The target was a DUF5069 domain-containing protein from Verrucomicrobiota.

Target sequence: MSFPIRSPRDTVGGIMVFGRILDKIRLNASEGLPPGYHLGIIAGKRTFDDRVCTLLGVTFEALSARVLDGGTDEELLEWCFQNGRKPDPEHIELFNGFMMKRGWRDVATSGLIQQRAEAGLGHREDLVTFFDLMDTEEGRAA

Starting nanobody, numbered sequentially: EVQLVESGGGLVQAGGSLRLSCVASGIDQLNGLLAWYRQPPGNERDWVATIMPVRTEYADSVKGRFTVSRDNAKNTLYLQMNSLEPEDTATYYCWDWVEKIWGQGTLVTVSS

The two are predicted to dock like this:
């Protein structure tokens, strides 16, 4: 079952979430986002989009504008390196590890449980991270 | 070539019901993000509902009256419309977010 936005687990240049942000920016520019999906910054929240932009040293606005000029995922990541920073391999490992475990035994756990319940998946206590919830909601995982 | 074809529209009295169908061809299975939209005469296309793999979202104006379902064996998306009102008069379209295609639409007219 195909979904128009890739898994947050998928990498570009070894970095999780980045490809998903590109999908959302491109989709928003052409067709809009589906109900319940968002881009970039939400007041009072550290979104996953914001965390990727912080890792790469670019603003979401600058990244979004650059994506609309076209290019491959790899070209866009290289643009981020030139206009922000290139994280070293250890920083990427720590970032990916943090992101893939977000919601598991951390300050975001109550938010995960709430979002899981709102998605009609409250009985699914095996979904313990936001990445698990996203993949299940989007039909990539059972 | 992927195509979506809506059917089931017609004339119905207020308070009545209709079931619309959207049949997908040219693909092996329905994609994971599908939607119903409607366009009232002389107006912009409005969102009605979106079906995702594990849940469905509805516009407030149809919540409780309309139900979306899918039959993957028949590559068909359904819209069950109950308690119809004259304001529901529109051409109804299905939309596939992955293929980025619309159906041709099916007209629903609700008389008072």
């Amino acid at each position: 079952m195909s979904f128009p936005i890739r898994s947050p687990r998928d990498t570009v240049g070894g970095i999780m979430v980045f490809g998903r942000i590109l999908d959302k920016i491109r989709l928003n520019a052409s067709e809009g986002l589906p109900p319940g999906y968002h881009l970039g910054i939400i007041a009072g929240k550290r979104t996953f989009d914001d965390r990727v932009c912080t890792l790469l040293g670019v603003t979401f606005e600058a990244l979004s504008a650059r994506v609309l000029d076209g290019g491959t995922d790899e070209e866009l990541l290289e643009w981020c390196f030139q206009n922000g920073r290139k994280p070293d391999p250890e920083h990427i490992e720590l970032f990916n590890g943090f992101m893939m475990k977000r919601g598991w035994r951390d300050v975001a756990t109550s938010g995960l449980i709430q979002q899981r319940a709102e998605a009609g998946l409250g009985h699914r206590e095996d979904l313990v991270t936001f990445f698990d919830l996203m993949d299940t909601e989007e039909g990539r995982a059972a | 070539e992927v195509q979506l074809v809506e059917s089931g529209g017609g004339l119905v009295q207020a308070g009545g019901s209709l079931r619309l169908s959207c049949v997908a061809s040219g693909i092996d299975q329905l994609n994971g993000l599908l939607a119903w939209y409607r366009q009232p005469p002389g107006n912009e296309r409005d969102w009605v509902a979106t079906i995702m793999p594990v849940r469905t979202e509805y516009a407030d104006s149809v919540k409780g009256r309309f139900t979306v379902s899918r039959d993957n064996a028949k590559n068909t998306l359904y819209l069950q419309m109950n308690s119809l009102e004259p304001e529901d008069t529109a051409t109804y379209y299905c939309w596939d977010w992955v293929e980025k295609i619309w159906g041709q639409g099916t007209l629903v007219t609700v008389s008072s």

All structures and binding changes described here were computed, not measured.

## Candidate 1: W95I

W95I replaced a CDR3 tryptophan that rested against target Glu31. The predicted verdict was strongly destabilizing for binding, and the starting design remained the reference. No reliable pose emerged, which suggested that isoleucine could not supply the broad ring's packing or its support of the loop.

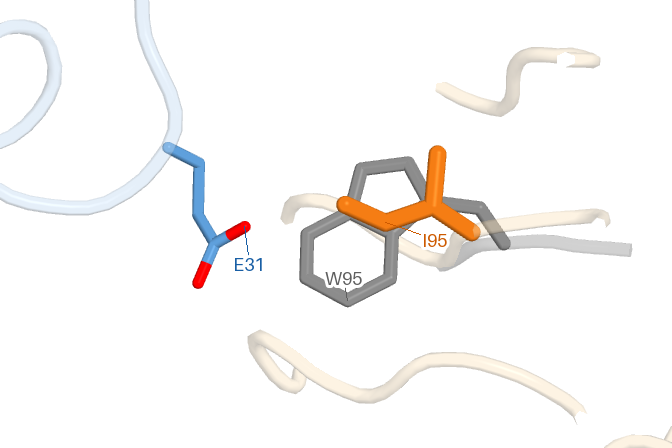
W95I beside target Glu31, with the old side chain gray, the new one orange and the target blue. Throughout, dashed lines are the polar contacts of just the one model drawn; some don't hold up in repeat predictions, and the text doesn't count them.

## Candidate 2: G32N

G32N added a side chain in CDR1, where glycine made a backbone-to-backbone hydrogen bond with target Ser2. Following the replacement, the modelled complex was about equally stable, and glycine stayed. Asparagine kept the bond and met target Met1, Ser2 and Phe3, but binder Pro53 and Val98 each lost some packing there, perhaps cancelling the gain.

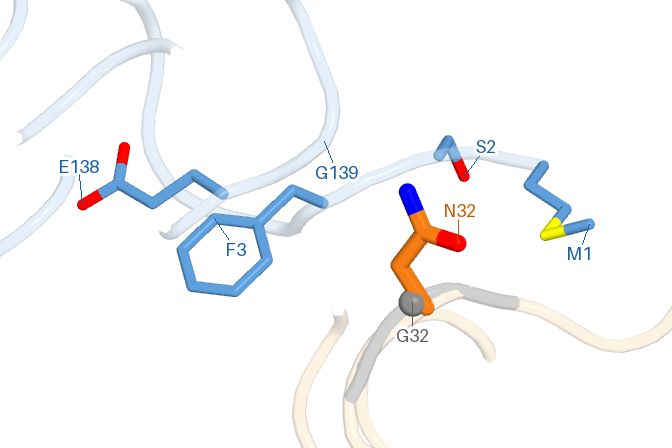
G32N with target Met1, Ser2, Phe3, Glu138 and Gly139.

## Candidate 3: G32R+L33R+R55P

These replacements changed binder Gly32, bonded to target Ser2; its neighbour Leu33, nestled against target Phe3, Pro4 and Pro34; and CDR2 Arg55, salt-bridged to target Glu137. The predicted effect was much weaker binding, so none was kept. The nanobody could not be placed with confidence, and this candidate alone could not separate the three effects.

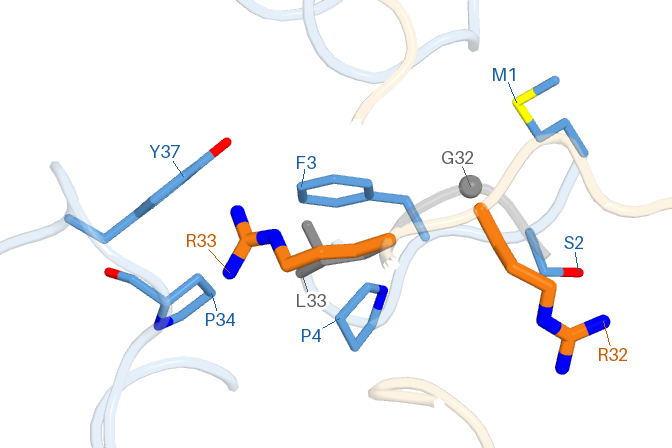
G32R and L33R laid onto the reference pose, near target Met1 to Pro4, Pro34 and Tyr37.

## Candidate 4: L33R

L33R alone removed the leucine lying against target Phe3, Pro4 and Pro34. The mutant was expected to bind far less avidly than the reference and was dropped. It had no dependable pose, probably because a long, charged side chain suited this nonpolar patch poorly. That could have sufficed to explain the previous result, though it did not clear the other two replacements.

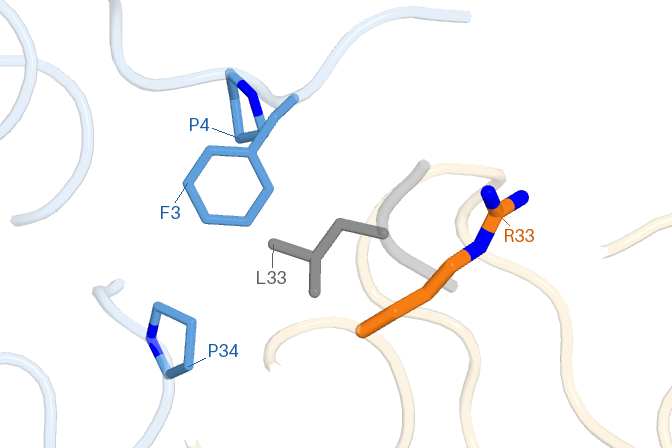
L33R among target Phe3, Pro4 and Pro34.

## Candidate 5: N31D

N31D turned a CDR1 amide that grazed target Met1 and Ser2 into an acid. The variant was predicted to bind much worse and was set aside. No convincing pose was found. Such faint original contacts did not explain the loss, although the similar shapes of the two side chains pointed to charge or hydrogen bonding.

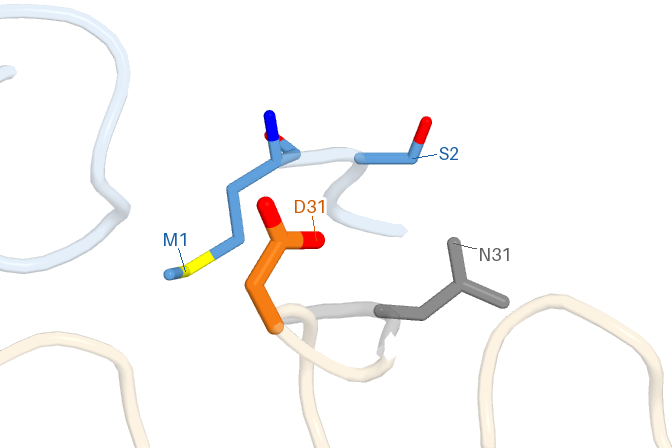
N31D laid onto the reference pose beside target Met1 and Ser2.

## Candidate 6: E57L

E57L replaced a CDR2 glutamate that had no lasting contact with the target. As far as predicted binding went, it was beneficial, and this became the reference. Leucine brushed target Pro35 and Gly36. Binder Met52 gained packing with target Glu137 and binder Val54 with target Leu121, while binder Thr50 eased off target Pro35. A nonpolar side chain may have suited this uncharged stretch of loop and let CDR2 settle differently.

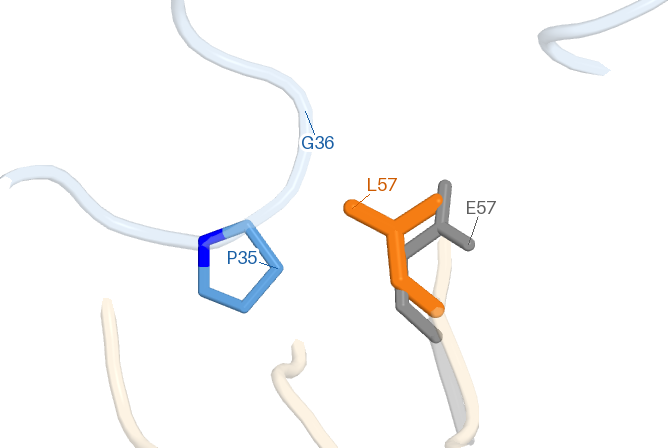
E57L beside target Pro35 and Gly36.

## Candidate 7: T50A+M52V+V98W

In CDR2, Thr50 had skimmed target Pro35, and Met52 had lain against target Phe3, Tyr37 and Glu137. In CDR3, Val98 had met target Ser2, Phe3 and Pro4. The computed verdict on replacing all three was severely destabilizing, and the reference stood. With no trustworthy pose, lost methionine packing and crowding by tryptophan were both plausible, but neither was isolated.

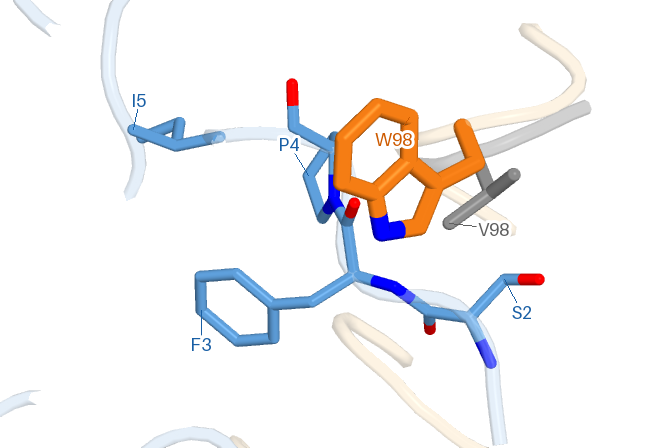
V98W laid onto the reference pose beside target Ser2, Phe3, Pro4 and Ile5.

## Candidate 8: N31S

N31S shortened the CDR1 side chain that lightly touched target Met1 and Ser2. Following this replacement, the modelled complex was more stable, and serine joined Leu57 in the reference. The contacts were unchanged and offered no explanation. A small, neutral, polar residue may simply have suited the loop's shape.

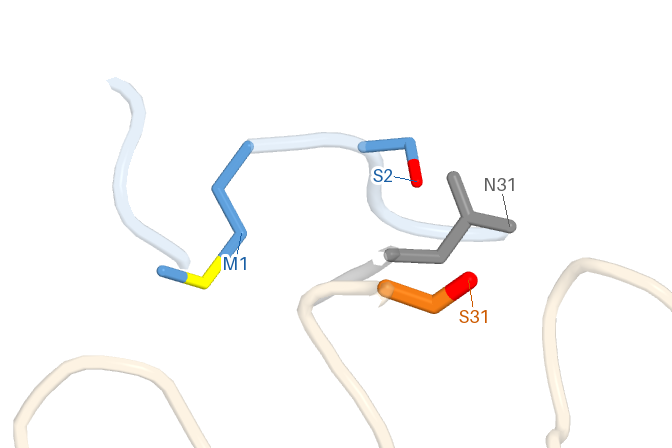
N31S beside target Met1 and Ser2.

## Candidate 9: G32P

G32P replaced the CDR1 glycine whose backbone bonded to target Ser2. The computed effect was weaker binding, so glycine was retained. Proline pressed against target Met1, Ser2 and Phe3, but the hydrogen bond vanished and nearby contacts shifted. Since asparagine had kept the bond and been tolerated, proline's rigid backbone and missing amide hydrogen were plausible causes.

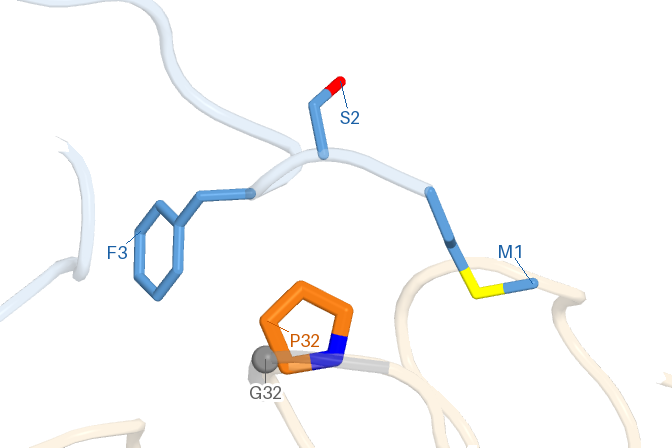
G32P beside target Met1, Ser2 and Phe3.

## Candidate 10: W97F

W97F shrank a CDR3 ring that spanned the target's Leu27, Glu31, Gly32, Leu33 and Pro34. The mutant was expected to bind less avidly than the reference and was not kept. Phenylalanine held only target Leu27 and Pro34, while binder Trp102 took over from Lys100 against target Glu31. The smaller ring apparently could not cover the whole patch.

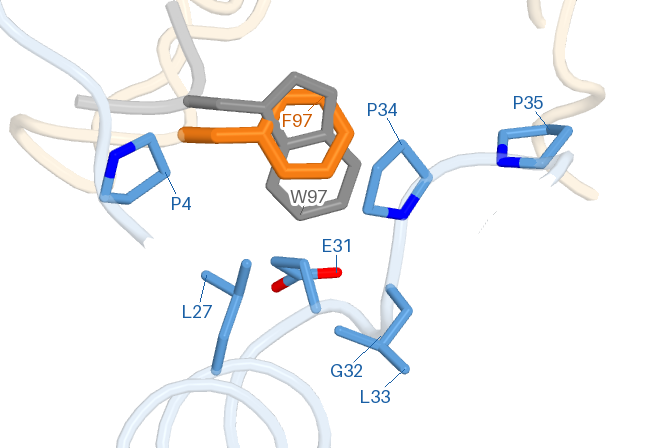
W97F with target Pro4, Leu27 and Glu31 to Pro35.

## Candidate 11: S31A

S31A removed the hydroxyl from the CDR1 serine at the edge of target Met1 and Ser2. The variant was predicted to bind worse, so serine stayed. Alanine made the same faint contacts, while binder Leu57 settled onto target Pro35 and binder Val54 left target Leu121. Small size alone therefore seemed not to account for serine's advantage.

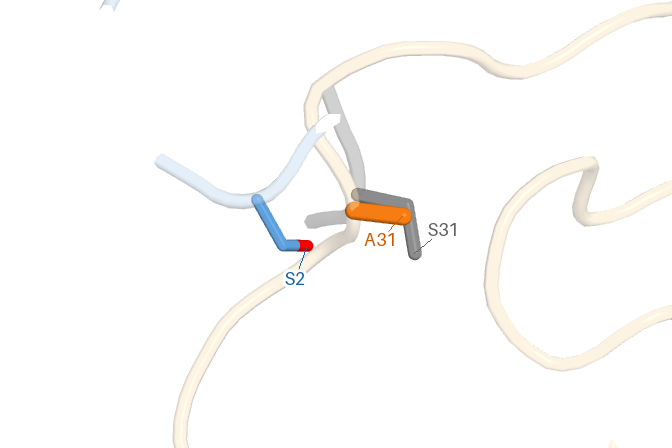
S31A beside target Ser2.

## Candidate 12: Q29F

Q29F put an aromatic ring in CDR1, where glutamine only just reached target Met1. For computed binding it was detrimental, and the reference held. Phenylalanine merely grazed target Met1 and Ser2, and binder Arg70 lost its packing with that methionine. The ring seemingly found nowhere to bury itself.

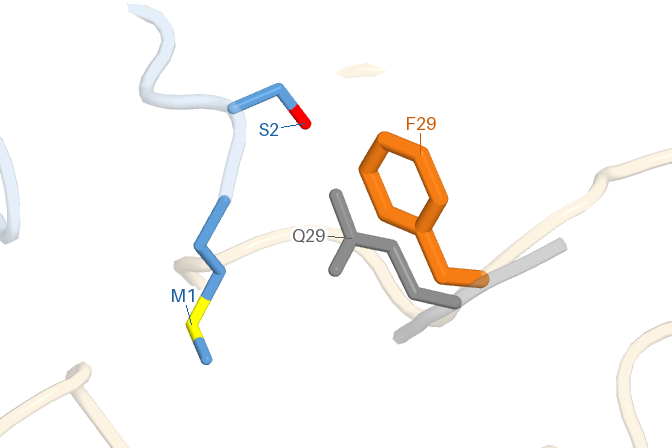
Q29F beside target Met1 and Ser2.

## Candidate 13: L57Y

L57Y enlarged the CDR2 residue that brushed target Pro35 and Gly36. The predicted verdict was neutral for binding, and leucine was carried forward. Tyrosine lay more fully on both residues, binder Thr50 regained target Pro35, and binder Arg55 hydrogen-bonded to the backbone of target Glu118. Binder Lys100 lost target Glu31, however, which may have offset those additions.

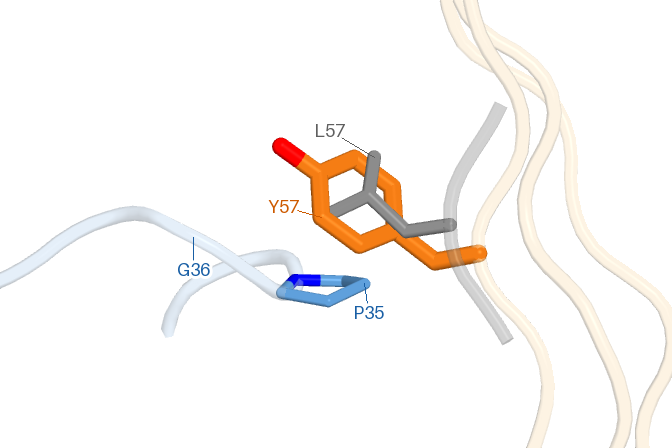
L57Y beside target Pro35 and Gly36.

## Candidate 14: P53Q+V54Y+R55K

This candidate changed three CDR2 neighbours. Pro53 had contacted target Met1, Phe3, Glu138 and Gly139, and Val54 target Leu121, Thr136 and Glu137. Arg55 had touched target Ala119 and formed the salt bridge with target Glu137. Following the replacements, the modelled complex was more stable, and all three entered the reference.

Of those target partners, Gln53 kept Met1, Tyr54 kept Leu121 and Thr136, and Lys55 kept Ala119. The salt bridge disappeared, as did binder Trp97's contact with target Leu33. These sparser contacts did not explain the gain, and no single replacement could be credited.

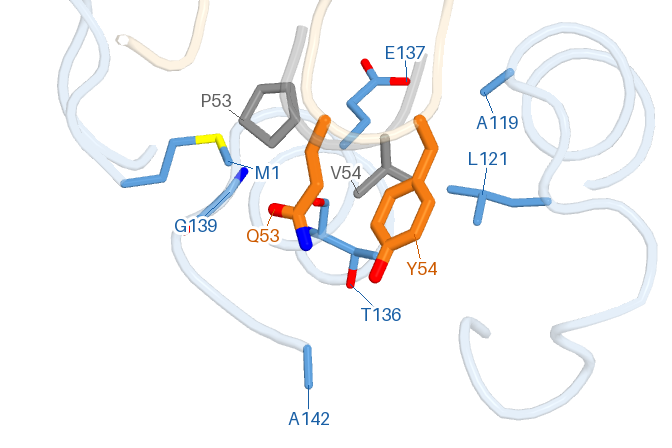
P53Q and V54Y with target Met1, Ala119, Leu121, Thr136, Glu137, Gly139 and Ala142.

## Candidate 15: V98I

V98I added one carbon to the CDR3 valine seated against target Ser2, Phe3 and Pro4. The predicted effect was far weaker binding, so valine stayed. Isoleucine touched the same residues, and binder Trp97 even regained target Leu33, leaving the loss unexplained by contacts. One inference was that the site had no spare room.

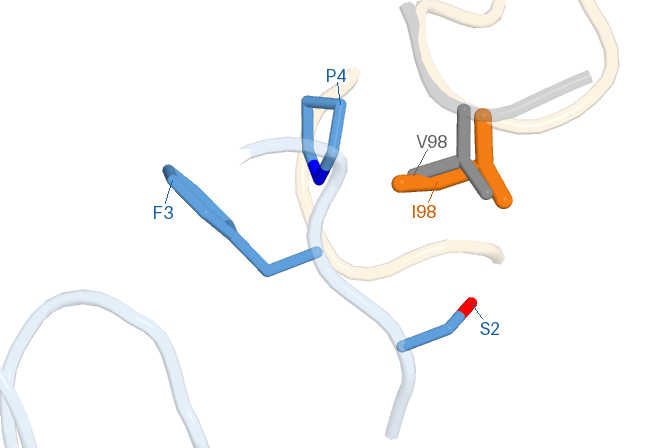
V98I beside target Ser2, Phe3 and Pro4.

## Candidate 16: L30V+Y54P+W97F

One residue changed in each CDR. Leu30 had skimmed target Met1, Tyr54 had rested on target Leu121 and Thr136, and Trp97 had covered target Leu27, Glu31, Gly32 and Pro34. The mutant was expected to bind much less avidly than the reference and was discarded. No credible pose resulted. W97F had already been unfavorable alone, but the shares of the other two were unknown.

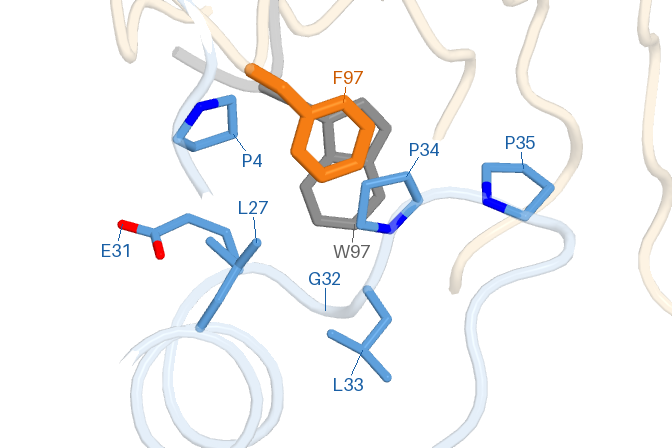
W97F from this combination, with target Pro4, Leu27 and Glu31 to Pro35.

## Candidate 17: L57V

L57V shortened the CDR2 leucine that lightly met target Pro35 and Gly36. The variant was predicted to bind worse, and leucine remained. Valine made no persistent target contact, although binder Trp97 recovered target Leu33. Reaching this loop seemed to matter, since leucine and tyrosine did so while valine and glutamate did not.

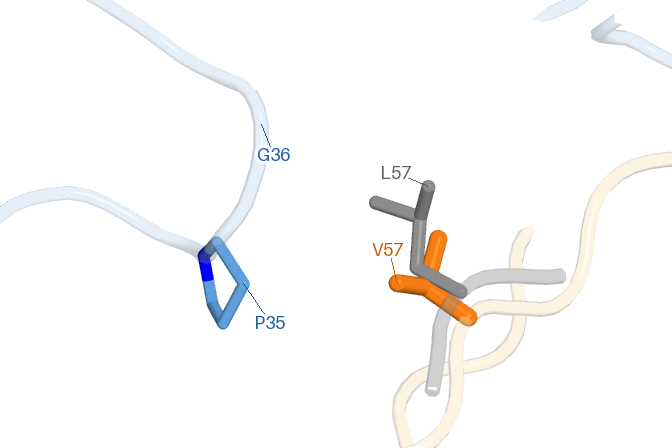
L57V beside target Pro35 and Gly36.

## What the predictions favored

The best design was candidate 14, which carried N31S+P53Q+V54Y+R55K+E57L and was predicted to bind far better than the starting nanobody.

Final sequence: EVQLVESGGGLVQAGGSLRLSCVASGIDQLSGLLAWYRQPPGNERDWVATIMQYKTLYADSVKGRFTVSRDNAKNTLYLQMNSLEPEDTATYYCWDWVEKIWGQGTLVTVSS

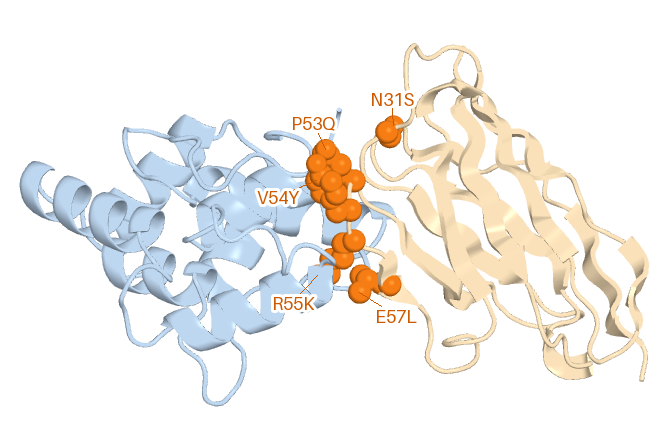
The final complex, with the target pale blue, the binder pale orange and the side chains changed from the start as orange spheres.

The predictions favored preserving the packing around target Ser2 to Pro4 and Leu27 to Pro35. On the binder, that meant nonpolar Leu33, the broad rings of Trp95 and Trp97, and compact Val98. Binder position 32 did best with a backbone able to bond to target Ser2, as with glycine or asparagine. Framework Trp47 on target Pro35, binder Met52 on target Phe3 and Tyr37, and binder Lys100 on target Glu31 also formed part of the interface, but were never varied alone.

The predicted gains came around that core, from small, polar serine at binder position 31, an uncharged side chain at 57 long enough to reach target Pro35 and Gly36, and Gln53, Tyr54 and Lys55 as a set. With that set, the salt bridge to target Glu137 was dispensable.

The predictions disfavored aspartate or alanine at binder position 31, proline at 32, arginine at 33, phenylalanine at 29, valine or glutamate at 57, smaller residues at 95 or 97, and even slightly more bulk at 98. Extra contacts alone were a poor guide to stronger predicted binding.